# Designing an antibody Fv against a putative C1-family regulator

Target, a putative regulator of the C1 family from Enterobacteriaceae: MNLGEYLHHSRITQKDFAEIVGVTQGMVSHVITGRAKLTGGKVLRWCEATGWVVTPHEIDSSTYPNPTDGIPVDYQANTQPTLGVDS

Starting Fv (heavy chain H: and light chain L:, each numbered sequentially; target residues take no prefix): VH: EVQLVESGGGLVQPGGSLRLSCAASGFLSNIASIHWVRQAPGKGLEWVASISLVLGETYYADSVKGRFTISADTSKNTAYLQMNSLRAEDTAVYYCARPSPYRGRANAFKYWGQGTLVTVSS VL: DIQMTQSPSSLSASVGDRVTITCRASQSIHSFLAWYQQKPGKAPKLLIYSADNLQSGVPSRFSGSRSGTDFTLTISSLQPEDFATYYCQQVLVRPRSRRTFGQGTKVEIK

All complexes and binding outcomes here are computed predictions, not measurements.

## CDR-H3 and CDR-L1

With glycine in place of H:Arg103 and isoleucine in place of H:Arg105, predicted binding is greatly reduced. H:Arg103 originally lies against Trp52, Tyr75 and Thr79, and H:Arg105 forms a salt bridge with Asp86. The variant cannot be placed reliably, suggesting that one or both arginines anchor the loop. The starting sequence remains the working design.

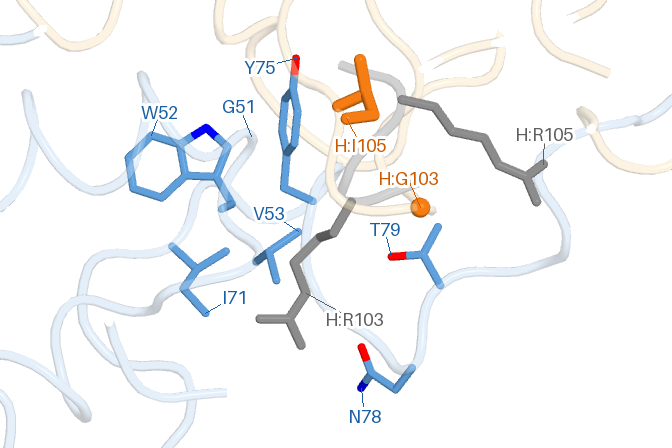
Glycine and isoleucine in place of H:Arg103 and H:Arg105 near Trp52 and Tyr75, with old side chains gray, new ones orange and target residues blue. In every panel, a dashed line is a polar contact in that particular model; the description keeps to bonds found in a majority of the models.

The binder next takes histidine in place of H:Asn107 and tyrosine in place of L:His30. What follows is a predicted enhancement. Where the asparagine has no stable contact, H:His107 touches Gly51 and hydrogen-bonds to the backbone of Glu48 and Ala49. L:Tyr30 keeps the packing against Ile12 and Asp16, reaches Ile20 and hydrogen-bonds to Asp16. A ring with a hydroxyl plausibly suits this partly hydrophobic, partly acidic patch. Either replacement may contribute, and both enter the working design.

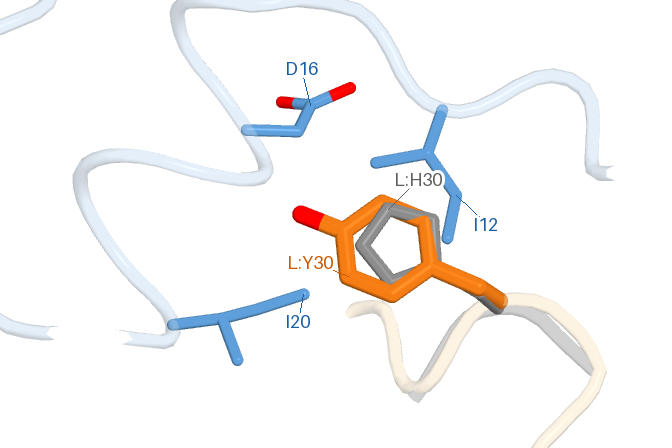
Tyrosine in place of L:His30, beside Ile12, Asp16 and Ile20.

## Around target Asp74 and Gly51

The predicted effect of serine in place of H:Asn30 and proline in place of H:Ala32 is a reduction in binding. Proline adds Pro72 to the existing Tyr75 contact. Serine, however, only grazes Asp74, whereas asparagine rests on Val73 and shares a backbone hydrogen bond with Asp74. That loss may outweigh the added packing.

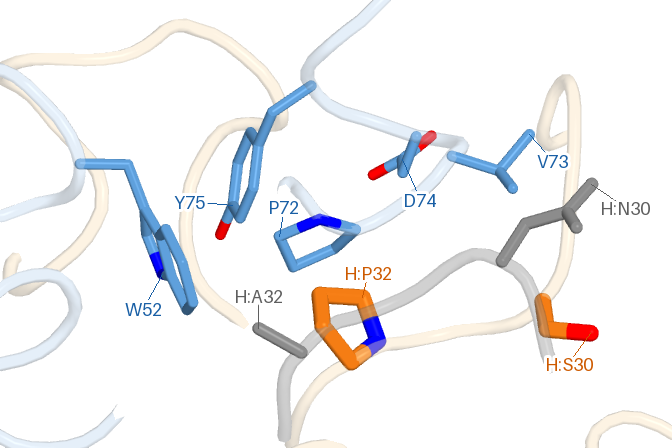
Serine and proline in place of H:Asn30 and H:Ala32, near Pro72 through Tyr75.

A variant with serine in place of H:Asn30 and threonine in place of L:Arg94 is a weaker predicted binder than the working design. Threonine preserves the Ile20 contact, while serine again loosens the hold on Val73 and Asp74. Although H:Leu28 gains a backbone hydrogen bond to Asp74, the repeated result casts suspicion on serine.

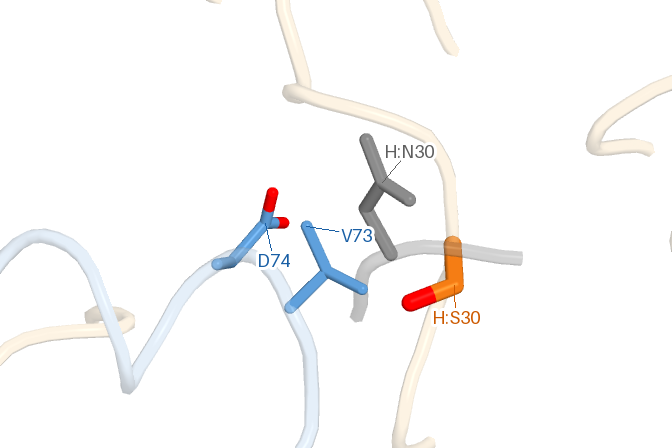
Serine in place of H:Asn30, beside Val73 and Asp74.

With tyrosine in place of H:Asn30 and glutamine in place of H:Ala106, binding is expected to fall. Tyrosine finds no lasting partner, and glutamine keeps Gly51 but loses Tyr75. H:His107 also leaves Gly51. New Asp86 contacts elsewhere apparently do not compensate.

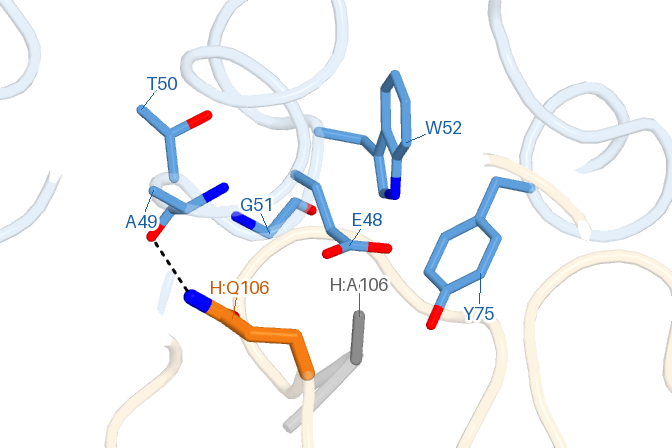
Glutamine in place of H:Ala106, near Gly51 and Tyr75.

## The target's C-terminal tail and Glu48 region

The next trial puts lysine in place of H:Ala106 and tyrosine in place of L:Ser56. Severe impairment of modeled binding follows. Lysine gives up alanine's packing against Gly51 and Tyr75 and merely brushes Tyr6 and Ser10. Tyrosine lies against Val85 and Asp86 but lacks serine's hydrogen bonds to Asp86. Excess bulk at either site could be responsible.

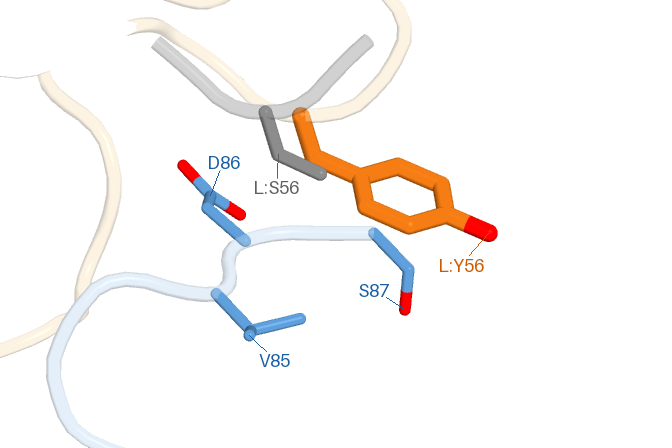
Tyrosine in place of L:Ser56, beside Val85 and Asp86.

Judged against the working design, the computed effect of asparagine in place of H:His107 and tryptophan in place of L:Tyr49 is reduced binding. The reversion removes histidine's contacts with Glu48, Ala49 and Gly51. In the framework, tryptophan touches Gly84 but loses tyrosine's hydrogen bond to the Val85 backbone. Both replacements thus give up bonds to the target's main chain, a plausible cost.

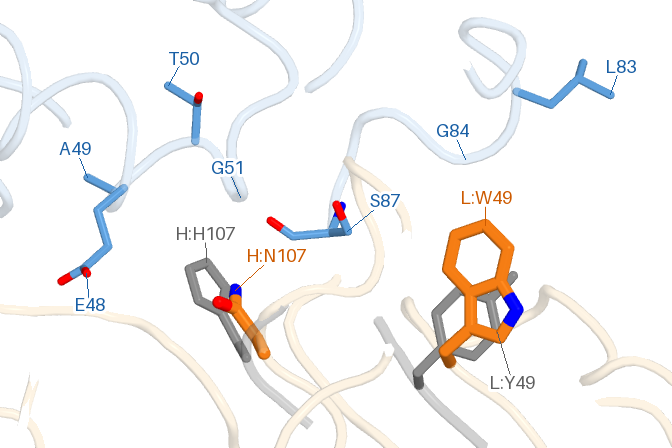
Asparagine and tryptophan in place of H:His107 and L:Tyr49, with Glu48, Ala49 and Gly84.

## The Arg45 helix and the Pro72–Asn78 stretch

The variant with tyrosine in place of H:Leu55 and arginine in place of H:Glu57 is predicted to be a far weaker binder. In the working design, leucine sits against Leu44 and Arg45, and glutamate pairs with Arg45. No dependable binding geometry emerges for the variant; charge repulsion and crowding by the ring are possible causes.

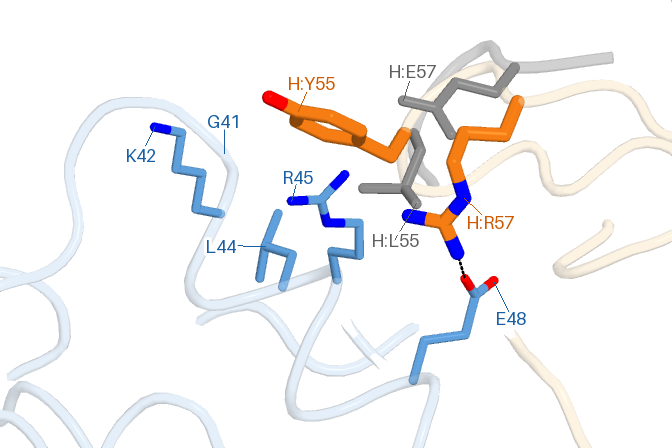
Tyrosine and arginine in place of H:Leu55 and H:Glu57, near Leu44 and Arg45.

With proline in place of H:Ala32 and arginine in place of H:Pro101, predicted binding is enhanced. H:Pro32 again touches both Pro72 and Tyr75, while H:Arg101 drops the Asp74 packing and retains the backbone hydrogen bond to Asn78. H:Arg103 gains hydrogen bonds to the Trp52 and Val53 backbone, and H:His107 settles against Glu48, although H:Ala106 and L:Phe32 lose packing. The benefit may therefore come partly from a rearranged CDR-H3. Both replacements join the working design.

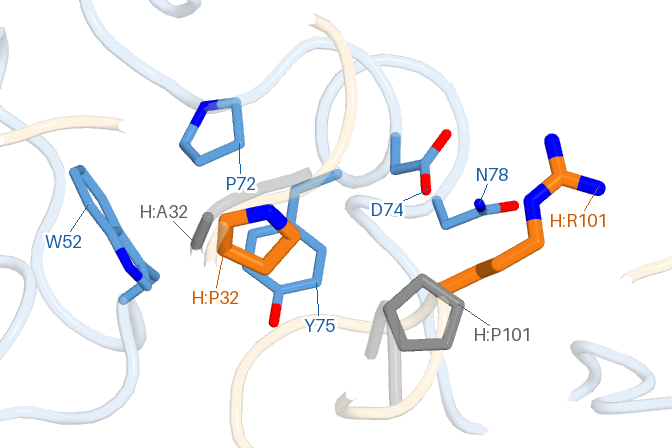
Proline and arginine in place of H:Ala32 and H:Pro101, near Pro72, Tyr75 and Asn78.

The binder then receives histidine in place of H:Asn30 and glutamate in place of H:Leu55. The computed result is strongly impaired binding. Histidine preserves asparagine's contacts. Glutamate gains a salt bridge with Arg45 but loses Leu44, suggesting that an extra charge pair cannot substitute for hydrophobic packing here. H:Arg103 also shifts its hydrogen bonds from Trp52 and Val53 to Tyr75 and Asn78.

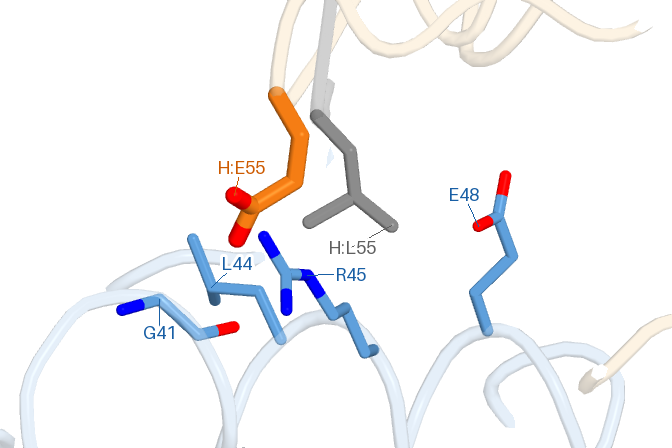
Glutamate in place of H:Leu55, beside Leu44 and Arg45.

## CDR-H3 at target Asp86

The modeled effect of phenylalanine in place of H:Asn30 and tryptophan in place of H:Tyr111 is a large reduction in binding. Tryptophan keeps the hydrogen bond to Asp86 and adds packing, but phenylalanine loses Val73 and scarcely reaches Asp74. The hydrogen bonds from H:Arg101 to Asn78 and from H:Arg103 to Trp52 and Val53 also disappear, so the damage may lie away from Asp86.

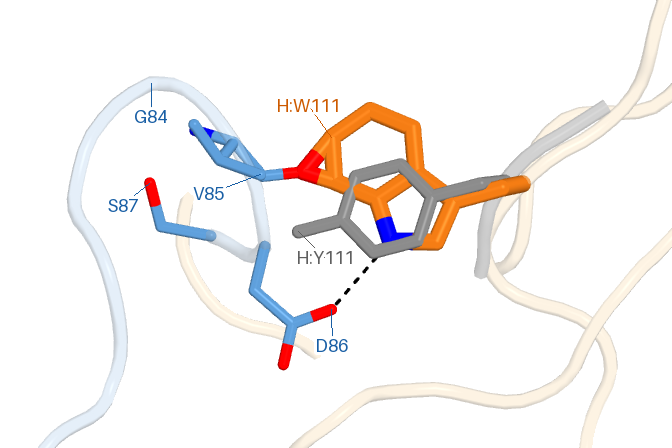
Tryptophan in place of H:Tyr111, near Val85 and Asp86.

Set against the working design, the variant with valine in place of H:Ser100 and lysine in place of H:Tyr111 is a much weaker predicted binder. Both original residues carry hydroxyls and hydrogen-bond to Asp86. Valine instead makes a backbone hydrogen bond to Tyr75, and lysine, despite its complementary charge, finds no steady partner. H:Arg101 and H:Arg103 lose hydrogen bonds too. Donor placement may matter more here than charge.

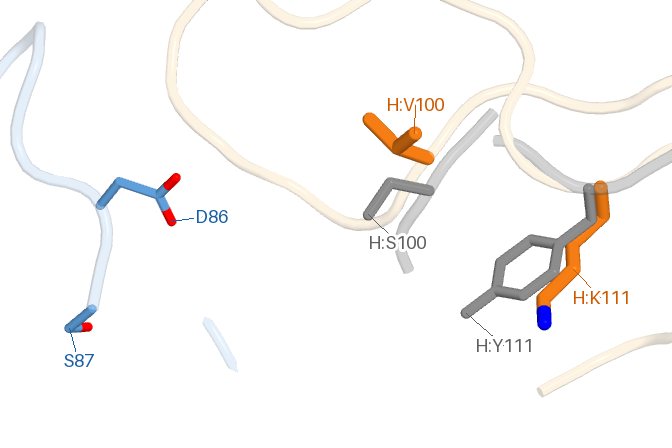
Valine and lysine in place of H:Ser100 and H:Tyr111, near Asp86 and Ser87.

## The loops around target Trp52 and Tyr75

With proline in place of both H:Val54 and H:Arg101, predicted binding is reduced. Valine fits against Leu44, Trp52 and Pro72, whereas H:Pro54 touches only Trp52. H:Pro101 keeps the bond to Asn78, but H:Arg103 loses its bond to Val53. Poorer coverage of the hydrophobic patch is a likely contributor.

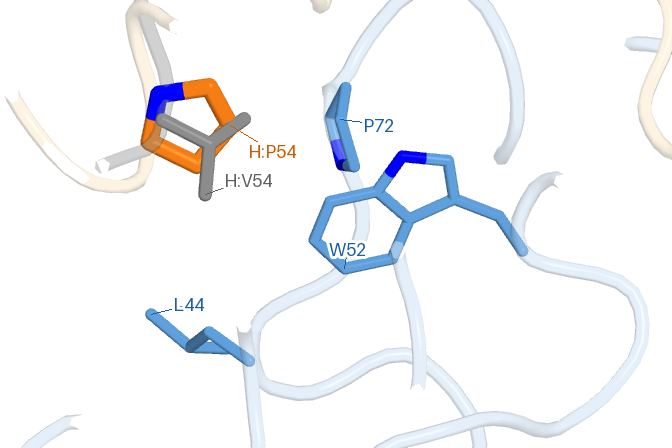
Proline in place of H:Val54, beside Leu44, Trp52 and Pro72.

Another trial puts asparagine in place of H:Pro32 and isoleucine in place of H:Arg101. What follows is a steep loss of computed binding. Asparagine trades Tyr75 packing for a hydrogen bond to Asp74, and isoleucine rests on Asp74 and Asn78 without the backbone bond. H:Asn30 loses its bond to Asp74, and H:Arg103 those to Trp52 and Val53, suggesting a costly disturbance of the main-chain network.

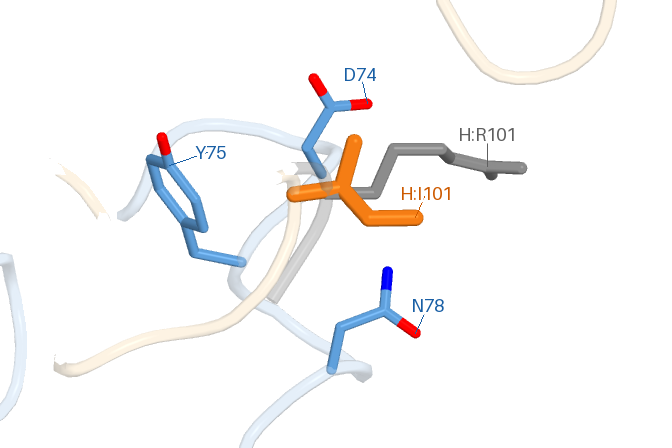
Isoleucine in place of H:Arg101, near Asp74 and Asn78.

The expected effect of lysine in place of H:Asn30 and tryptophan in place of L:Phe32 is a reduction in binding. Lysine retains the Val73 and Asp74 contacts, and tryptophan packs against Ala49, which phenylalanine only skims. The contacts do not explain this result.

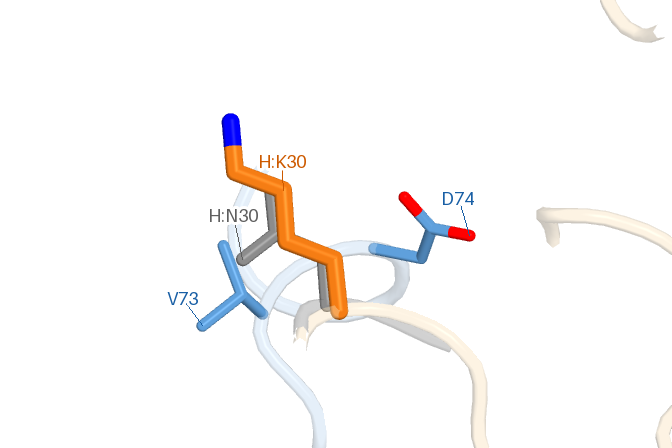
Lysine in place of H:Asn30, beside Val73 and Asp74.

The variant with phenylalanine in place of H:Arg103 and asparagine in place of L:Tyr30 is modeled as a far weaker binder, and its position on the target is uncertain. Phenylalanine's side chain cannot donate arginine's hydrogen bonds to Trp52 and Val53, and asparagine is probably too small to span Ile12, Asp16 and Ile20.

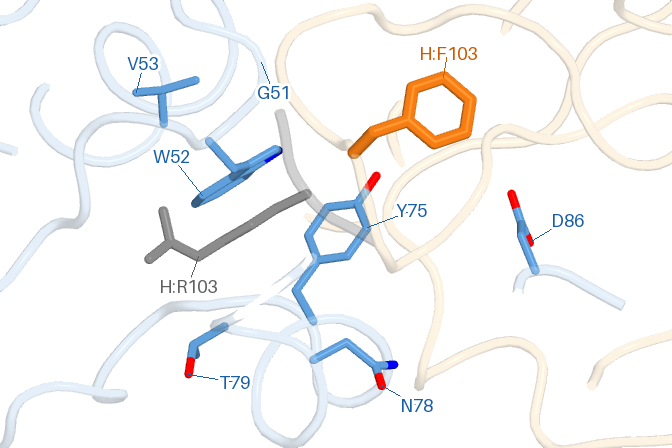
Phenylalanine in place of H:Arg103, overlaid on the working design's pose near Trp52, Val53 and Tyr75.

With lysine in place of H:Asn30 and isoleucine in place of H:Pro32, predicted binding drops sharply. Isoleucine keeps the Pro72 and Tyr75 contacts, but lysine now loses Val73 and hardly meets Asp74. H:Arg103 again loses its bonds to Trp52 and Val53. Since lysine holds its contacts when H:Pro32 is present, the rigid proline may help shape CDR-H1.

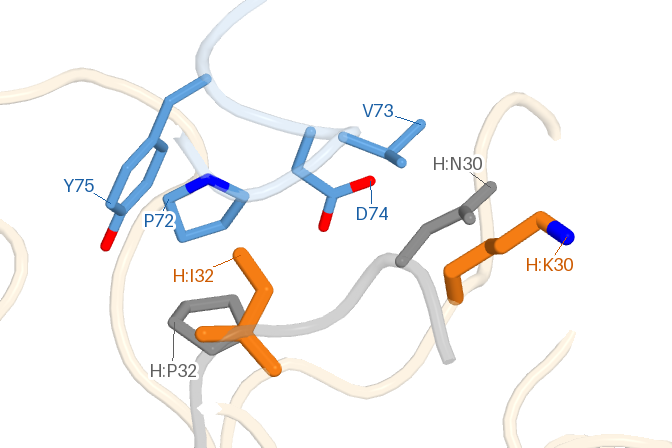
Lysine and isoleucine in place of H:Asn30 and H:Pro32, near Pro72 through Tyr75.

The binder takes histidine in place of H:Ser100 and asparagine in place of H:His107, and modeled binding is impaired. H:His100 exchanges the Asp86 hydrogen bond for a backbone bond to Tyr75. H:Asn107 loses the bond to Glu48 and makes only glancing contact there and at Gly51. Renewed packing by H:Ala106 seems insufficient to offset these losses.

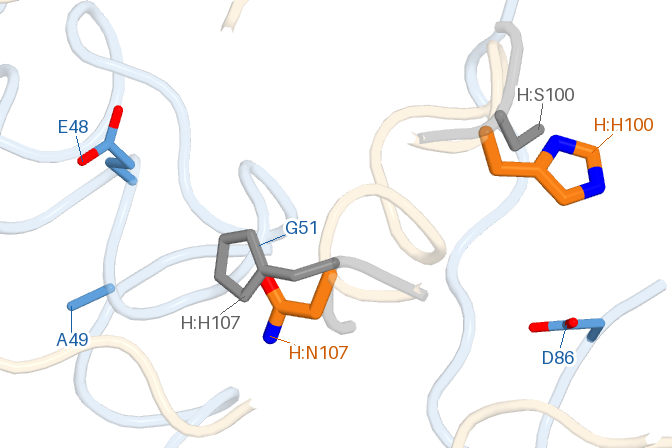
Histidine and asparagine in place of H:Ser100 and H:His107, with Glu48, Gly51 and Asp86.

## The whole interface

The best design overall carries H:Pro32, H:Arg101, H:His107 and L:Tyr30, and is predicted to bind far better than the start.

Final sequence: VH: EVQLVESGGGLVQPGGSLRLSCAASGFLSNIPSIHWVRQAPGKGLEWVASISLVLGETYYADSVKGRFTISADTSKNTAYLQMNSLRAEDTAVYYCARPSRYRGRAHAFKYWGQGTLVTVSS VL: DIQMTQSPSSLSASVGDRVTITCRASQSIYSFLAWYQQKPGKAPKLLIYSADNLQSGVPSRFSGSRSGTDFTLTISSLQPEDFATYYCQQVLVRPRSRRTFGQGTKVEIK

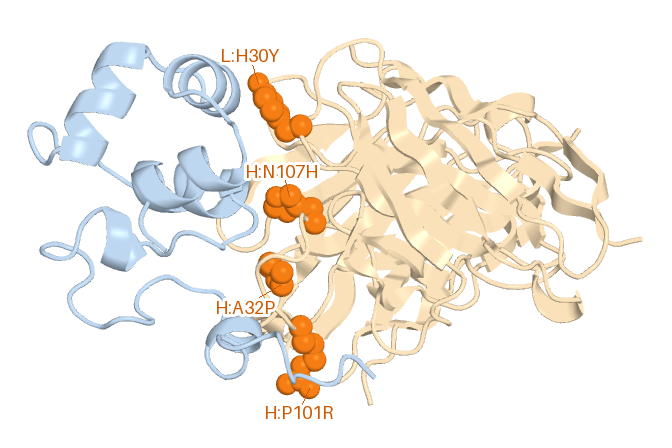
The final complex, with the target pale blue, the binder pale orange and side chains that differ from the start as orange spheres.

Because replacements come in pairs, preferences at single positions are inferences. The predictions favor hydrogen bonds to the target's backbone: from H:Arg103 to Trp52 and Val53, H:His107 to Glu48, and H:Asn30 to Asp74. They favor aliphatic side chains at H:Val54 and H:Leu55 around Leu44, H:Pro32 against Pro72 and Tyr75 when paired with H:Arg101, and a hydroxyl-bearing ring at L:Tyr30. The target's charges are met by H:Glu57 at Arg45, H:Arg98 at Asp74 and H:Arg105 at Asp86, where H:Ser100 and H:Tyr111 add hydrogen bonds.

The predictions disfavor replacing H:Asn30, enlarging H:Ala106, removing the arginines at H:103 and H:105, placing a positive charge opposite Arg45, and giving up Leu44 packing or hydrogen bonds to Asp86 for new contacts.